# Mutational analysis of a nanobody designed against RsfS

The target is ribosomal silencing factor RsfS from Micrococcaceae: MGAHADSIALVHAAALAASEKKAENQVALDVADRLGVTDAFLIVSGSSEPQVNAIVDEIQAKLLEKFDLRPVRREGFGMGRWVLLDYGDVVVHVQHQEDRVFYALERLWADCPVIDLPTEVAQEQH

The starting binder is a nanobody: QLQLVESGGGLVQAGGSLRLSCTASGSYYRIGWFRQGPGKEREFVAYIESDSGSTYYADSVKGRFTISRDNAKNTLYLQMNSLKSEDTAVYYCAAIRLDEYASPVWGKGTRVTVSS

The two are predicted to dock like this:
Amino acid sequence: MGAHADSIALVHAAALAASEKKAENQVALDVADRLGVTDAFLIVSGSSEPQVNAIVDEIQAKLLEKFDLRPVRREGFGMGRWVLLDYGDVVVHVQHQEDRVFYALERLWADCPVIDLPTEVAQEQH
Amino acid sequence: QLQLVESGGGLVQAGGSLRLSCTASGSYYRIGWFRQGPGKEREFVAYIESDSGSTYYADSVKGRFTISRDNAKNTLYLQMNSLKSEDTAVYYCAAIRLDEYASPVWGKGTRVTVSS
């Protein structure tokens, strides 16, 4: 049993919001079968500390606007390096690109299926 | 609740050596070192995987720095040899927490100054 459709919709909206701020290297992982409580991770990068903060702000704004959702908790907010936004079923990781070598969560969960992202997001990551 | 405590920073002459320590109070997927030099953004130095023990290094430190750990003491080490003035920085321990969220944790840092 994979991630629920509601979680995938949330991932897609977050990824599109991140793309509005030129986020890079976006990856979404279906972790439902491995973690049980959380359905999906979205992992995105910014190239500078201000850009990471801008991506975080845009994701929060869009998910509030579209779904009336706020994070149940946040870690690293405002620091521009490694920000976690926990929406319950979906966890969003916004990383500084320099930290991506260390924080490459897709390698830790390489056995988990990748969730396809909207075409607009995939085209912009070149 | 994972906490990371660094130690071992100090003043050292160029060409010298220093060993940094980071004691973790819990479990993690991955643990490593970052550094922030004067007027620079924080940059990656090295990490080690919890499960496999595989190590990874930034190009600027390969061959000079060695990351290792003592699992019995839950302590991470960074052996820094052939130090250069460019290695002057605050060194931070960082970990990916072993929990459902893979949450990040940062230490408070330890200062290393390399003098000519």
């Amino acid at each position: 049993m994979g991630a629920h459709a509601d979680s995938i919709a949330l991932v897609h909206a977050a990824a599109l919001a991140a793309s509005e701020k030129k986020a890079e290297n976006q990856v979404a992982l279906d972790v439902a079968d491995r973690l049980g409580v959380t359905d999906a991770f979205l992992i995105v990068s910014g190239s500078s500390e201000p850009q990471v903060n801008a991506i975080v702000d845009e994701i929060q704004a869009k998910l509030l606007e579209k779904f009336d959702l706020r994070p149940v908790r946040r870690e690293g907010f405002g620091m521009g390096r490694w920000v976690l936004l926990d929406y319950g079923d979906v966890v969003v990781h916004v990383q500084h690109q320099e930290d991506r070598v260390f924080y490459a969560l897709e390698r830790l969960w390489a056995d988990c299926p990748v969730i396809d992202l909207p075409t607009e997001v995939a085209q912009e990551q070149h | 609740q994972l906490q990371l405590v660094e130690s071992g920073g100090g003043l050292v002459q160029a060409g010298g050596s220093l060993r940094l320590s980071c004691t973790a109070s819990g479990s993690y997927y991955r643990i490593g070192w970052f550094r922030q030099g004067p007027g620079k953004e924080r940059e990656f130095v090295a990490y080690i995987e919890s499960d496999s023990g595989s190590t990874y290094y930034a190009d600027s430190v390969k061959g000079r720095f060695t990351i290792s750990r003592d699992n019995a003491k839950n302590t991470l080490y960074l052996q820094m040899n052939s130090l250069k003035s460019e290695d002057t920085a605050v060194y931070y321990c960082a970990a990916i927490r072993l929990d459902e969220y893979a949450s990040p944790v940062w230490g408070k840092g330890t200062r290393v100054t390399v003098s000519s």

The site spans a helical region of the target, including D99, V101, F102 and E106 to L108, and a strand surface bearing F41, E75, W82, L84, V91 and H93. Loops contribute Y103, A104 and W109. Numbering is sequential along each chain and follows no antibody scheme. All structures are modelled, and effects on binding are predicted by scoring them, not measured. Each trial mutates the best design so far, called the reference.

## Trial 1: D99->G

The binder mutation D99->G scores below the starting design. The aspartate has no stable target contact, yet the variant cannot be placed reliably on the target. Lost contacts do not explain this; glycine may make the binder's loop too flexible.

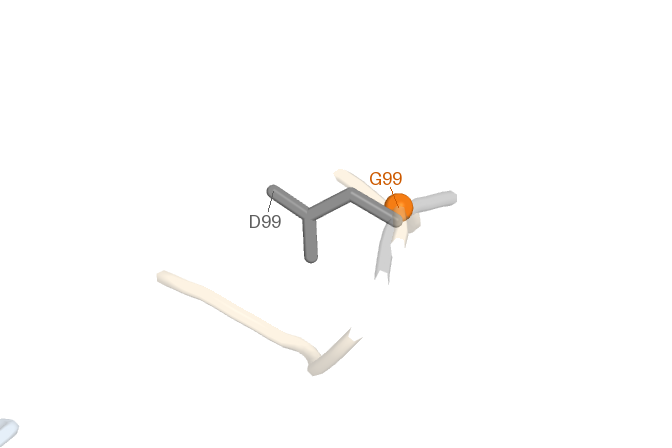
The binder's D99->G, with no target residue near enough to draw; close-ups show old side chains in gray, new ones in orange and target residues in blue. Throughout, dashed lines are the polar contacts of just the one model drawn; the text counts only contacts that most of the models share.

## Trial 2: E100->P and S103->N

Together, E100->P and S103->N are superior by the score, and both enter the reference. The original residues only graze the target. P100 now rests against the target's F41 and W109, and its backbone hydrogen bonds to H93. N103 forms hydrogen bonds with the target's E75 and W82 and lies against the tryptophan. Nearby, the binder's L98 gains contact with target L108, and its Y101 a hydrogen bond to target T38, although some packing is lost elsewhere.

Proline plausibly suits an aromatic patch better than charged glutamate does, and asparagine reaches further than serine. Neither mutation can be credited alone.

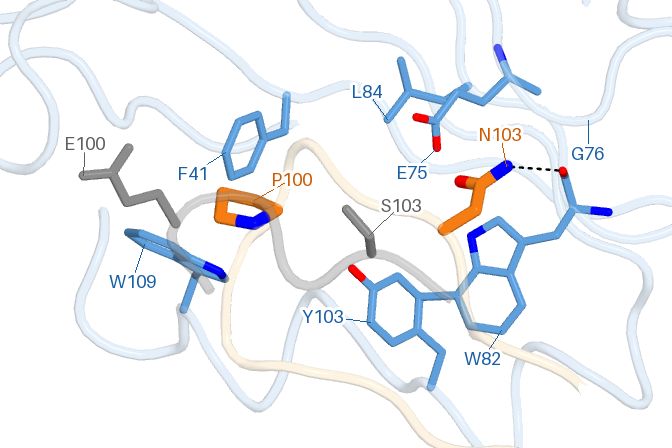
E100->P and S103->N near target F41, E75, W82 and W109, with the old binder laid onto the new pose.

## Trial 3: A102->G

With A102->G, the design scores far below the reference. The alanine only brushes the target's E75, L84 and Y103, but the glycine variant has no dependable pose. The methyl group may matter chiefly by restraining the loop's backbone.

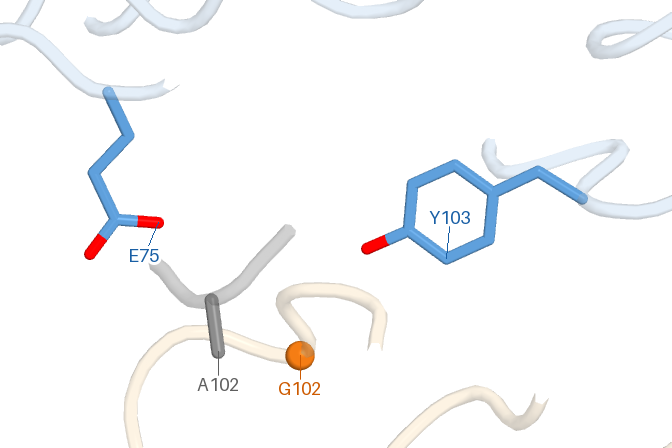
A102->G beside target E75 and Y103, with the variant laid onto the earlier pose.

## Trial 4: Y47->T

Y47->T is inferior by the score. The binder's tyrosine lies against target F102, whereas the threonine variant yields no trustworthy complex. A short, branched side chain probably cannot replace the ring's contact.

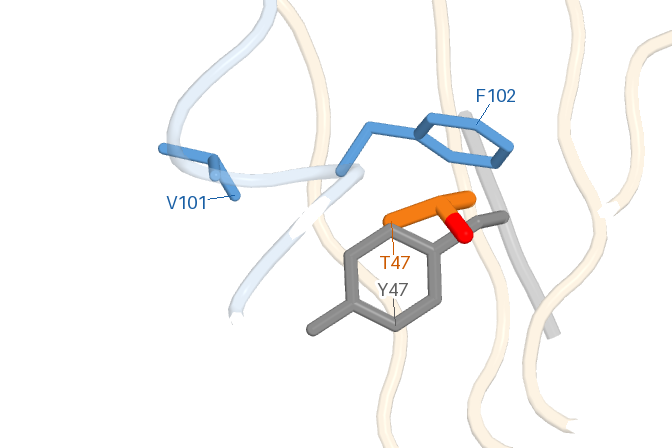
Y47->T with target V101 and F102.

## Trial 5: L98->W

L98->W scores about level with the reference and is not retained. Both side chains contact target L108, while the variant loses backbone hydrogen bonds from binder P100 to target H93 and from binder Y101 to target R73. The larger ring finds no new partner.

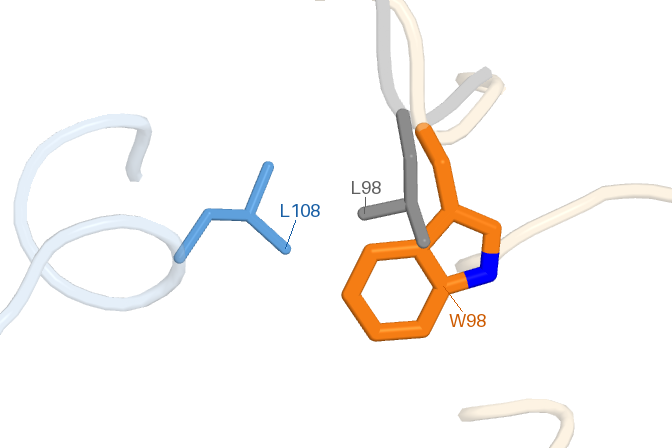
L98->W beside target L108.

## Trial 6: I31->Y

The I31->Y variant scores above the reference and replaces it. Isoleucine and tyrosine both make only marginal contact with target F102, so the contacts leave the gain unexplained. Tyrosine might support neighbouring binder residues.

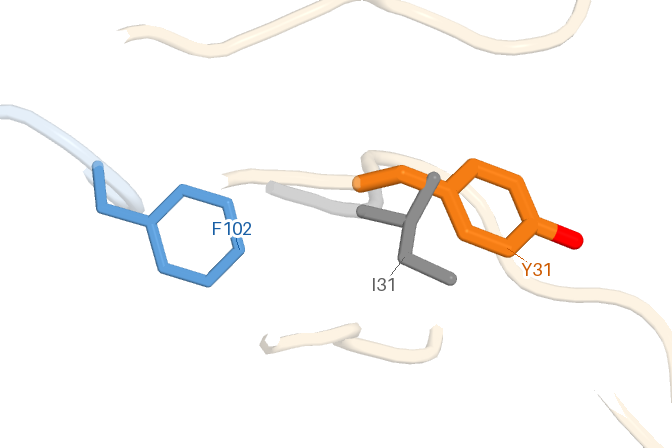
I31->Y near target F102.

## Trial 7: Y31->V and P104->R

Combining Y31->V with P104->R gives a design far inferior by the score. In the reference, Y31 skims target F102 and P104 rests on target W82; the variant has no reliable placement. A charge beside the tryptophan, loss of the tyrosine, or both could be responsible.

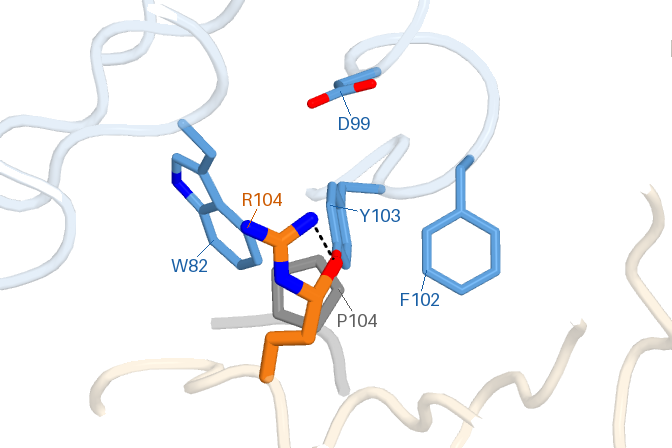
P104->R among target W82, D99, F102 and Y103.

## Trial 8: I96->P and P104->I

The pair I96->P and P104->I scores far below the reference. Beforehand, I96 contacts the target's F102 and Y103, and P104 its W82; afterwards, the pose is uncertain. Proline at 96 removes a backbone hydrogen bond donor and could distort the loop's base, but this trial alone cannot separate the mutations.

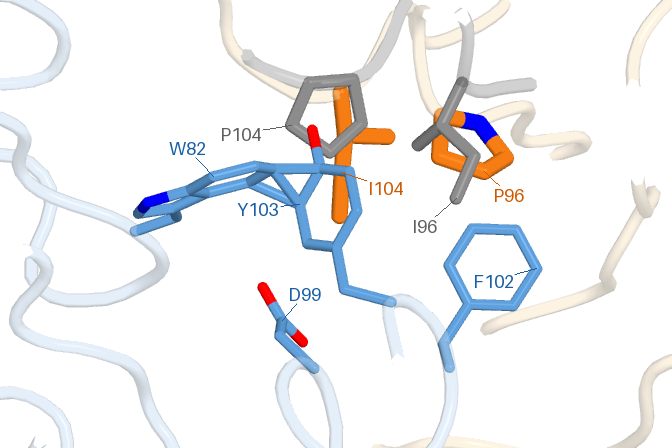
I96->P and P104->I with target W82, D99, F102 and Y103.

## Trial 9: L98->W

Repeated with Y31 present, L98->W again leaves the score essentially unchanged, and leucine stays. Either residue meets target L108, suggesting that leucine already supplies the useful nonpolar surface.

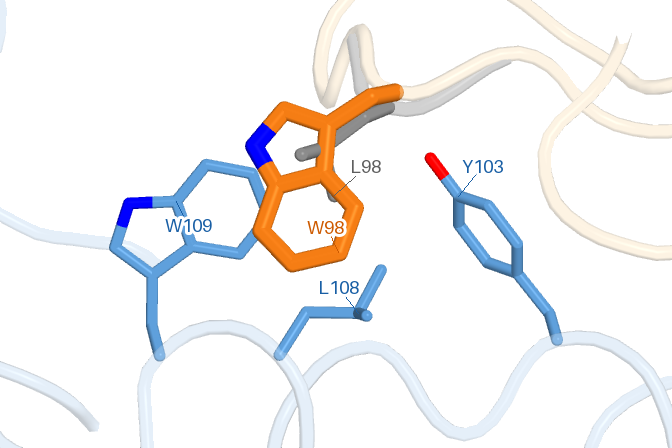
L98->W near target Y103, L108 and W109.

## Trial 10: R30->I

By the score, R30->I is inferior to the reference. Isoleucine preserves packing against target F102 but cannot make arginine's hydrogen bond to that residue's backbone. Gains elsewhere, including a salt bridge from binder E49 to target R107, apparently do not compensate.

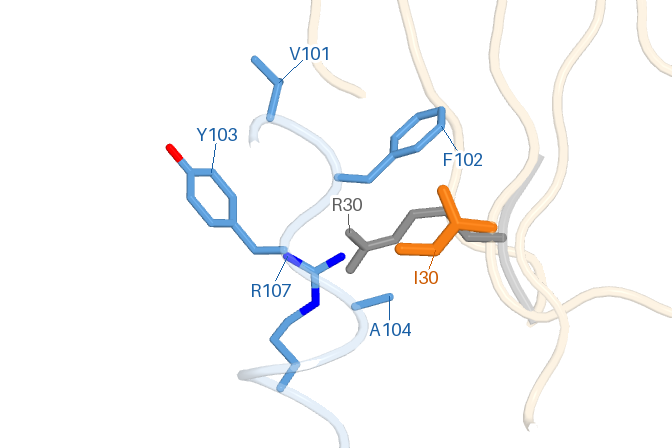
R30->I with target V101, F102, Y103, A104 and R107.

## Trial 11: R30->F and P100->S

A variant carrying R30->F and P100->S scores far below the reference, and its pose is unresolved. Phenylalanine cannot reproduce the hydrogen bond from R30 to target F102, and serine offers less nonpolar surface than proline to target F41 and W109. Either change could account for the decline.

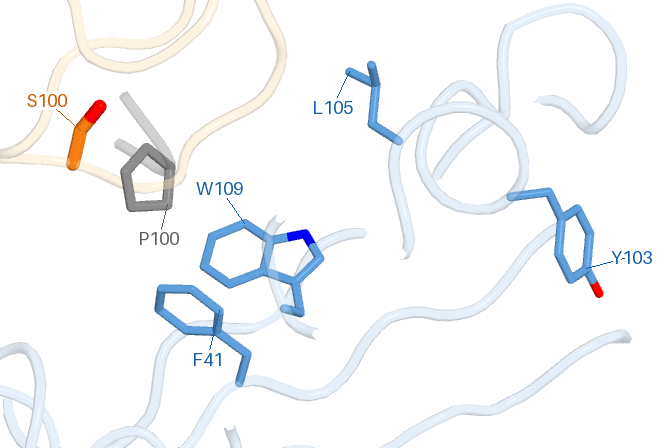
P100->S among target F41, Y103, L105 and W109.

## Trial 12: N103->T

N103->T roughly matches the reference in score and is not adopted. Threonine exchanges asparagine's hydrogen bonds with target W82 for one with target E75, while still lying against W82. The position seems to accept either small polar side chain.

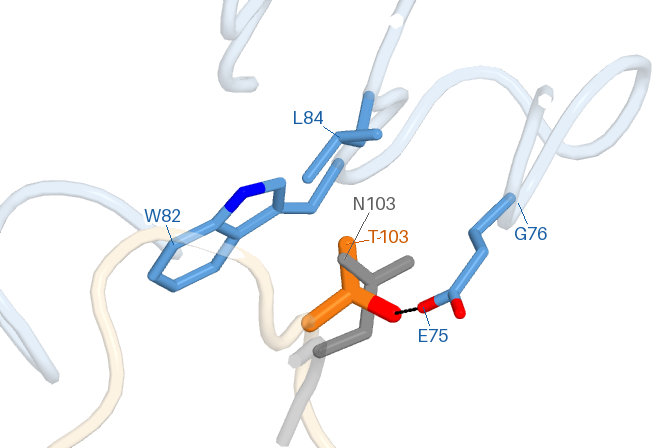
N103->T beside target E75, G76, W82 and L84.

## Trial 13: P104->F

P104->F is far inferior by the score. Proline sits against target W82, whereas phenylalanine gives no credible pose. Its large, rigid ring may not fit the available space.

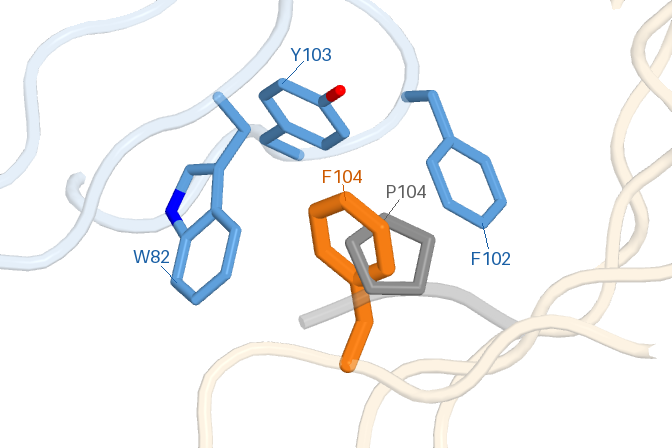
P104->F with target W82, F102 and Y103.

## Trial 14: P104->I

On its own, P104->I scores far above the reference and is carried forward. Isoleucine keeps the contact with target W82 and extends to D99 and F102, linking the strand and helical parts of the site. The binder's R30 gains a hydrogen bond to the backbone of target V101 and contact with A104. Binder Y29 now meets target R107, while binder I96 loses target Y103.

A branched aliphatic side chain appears to fill a space that proline underfills and phenylalanine crowds. The result also implicates I96->P in the decline of trial 8.

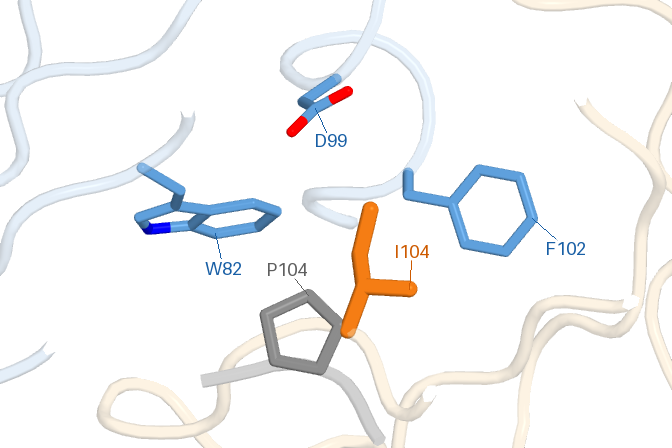
P104->I among target W82, D99 and F102.

## Trial 15: Y31->V

Y31->V scores far below the new reference. Neither residue does more than graze target F102, but the surroundings shift. Binder R30 loses its contacts with target V101 and A104, and binder E41 its contact with target S48, despite gains such as a salt bridge from binder R97 to target E75. Tyrosine may therefore act indirectly, positioning R30 better than aliphatic residues do.

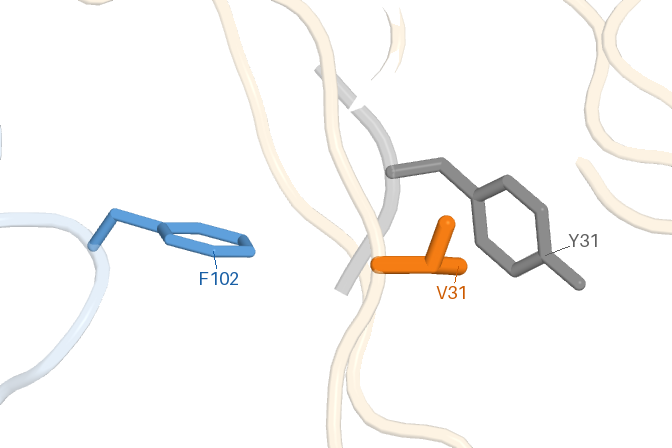
Y31->V near target F102.

## Trial 16: R30->N

The R30->N variant is far inferior by the score. In the reference, arginine hydrogen bonds to the backbone of target V101 and Y103, lies along F102 and A104, and forms a salt bridge with E106. The variant cannot be positioned with confidence, probably because asparagine lacks both the reach and the charge.

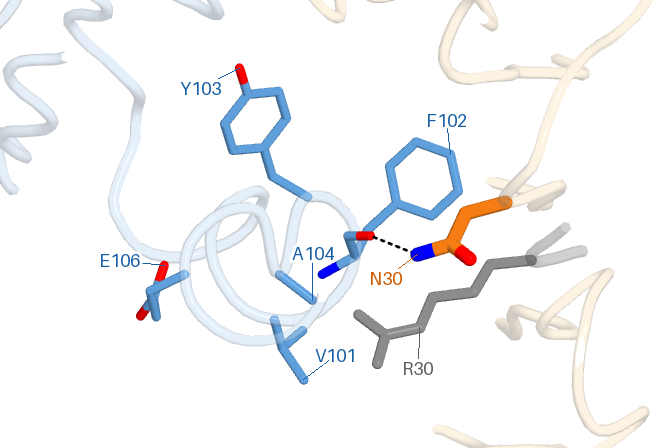
R30->N with target V101, F102, Y103, A104 and E106.

## Trial 17: A94->I

Introducing A94->I puts the score far below that of the reference. Alanine contacts target F102, and with isoleucine no reliable complex emerges. There may be room for little more than a methyl group beside that ring.

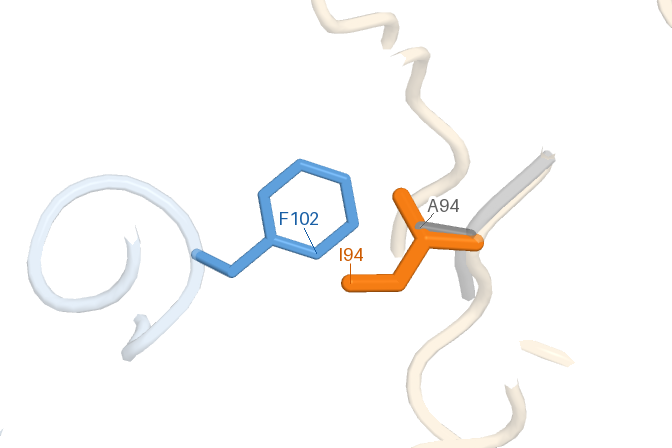
A94->I beside target F102, with the variant laid onto the earlier pose.

## The design with I31->Y, E100->P, S103->N and P104->I

The best design, from trial 14, scores far above the start and has a confidently predicted interface: QLQLVESGGGLVQAGGSLRLSCTASGSYYRYGWFRQGPGKEREFVAYIESDSGSTYYADSVKGRFTISRDNAKNTLYLQMNSLKSEDTAVYYCAAIRLDPYANIVWGKGTRVTVSS

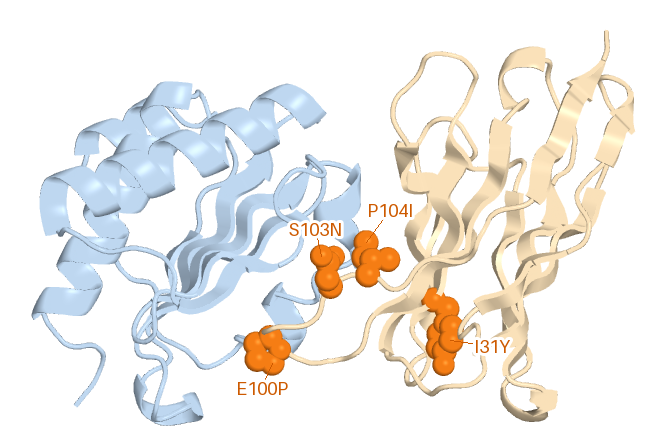
The final complex, with the target in pale blue, the binder in pale orange and side chains that differ from the start as orange spheres.

The predictions favor a binder that surrounds the target's F102 and W82 with closely fitted nonpolar groups. The binder's F34, F44, Y47 and A94 meet F102, while its I96 and I104 touch both rings. Size appears decisive: the scores prefer tyrosine at binder position 47, alanine at 94 and a medium, branched side chain at 104. On the patch around target F41, the favored design places P100 and Y101, although Y101 is never varied and proline's contribution is not isolated.

Polar contacts complete the modelled interface. Binder position 30 favors a long, positive side chain that reaches the target's backbone and E106, with tyrosine next to it at 31. Position 103 accepts asparagine or threonine, and extra bulk at 98 adds nothing evident. The predictions argue against glycine at binder positions 99 and 102, valine at 31, isoleucine at 94 and phenylalanine at 104, and, less directly, against proline at 96 and arginine at 104.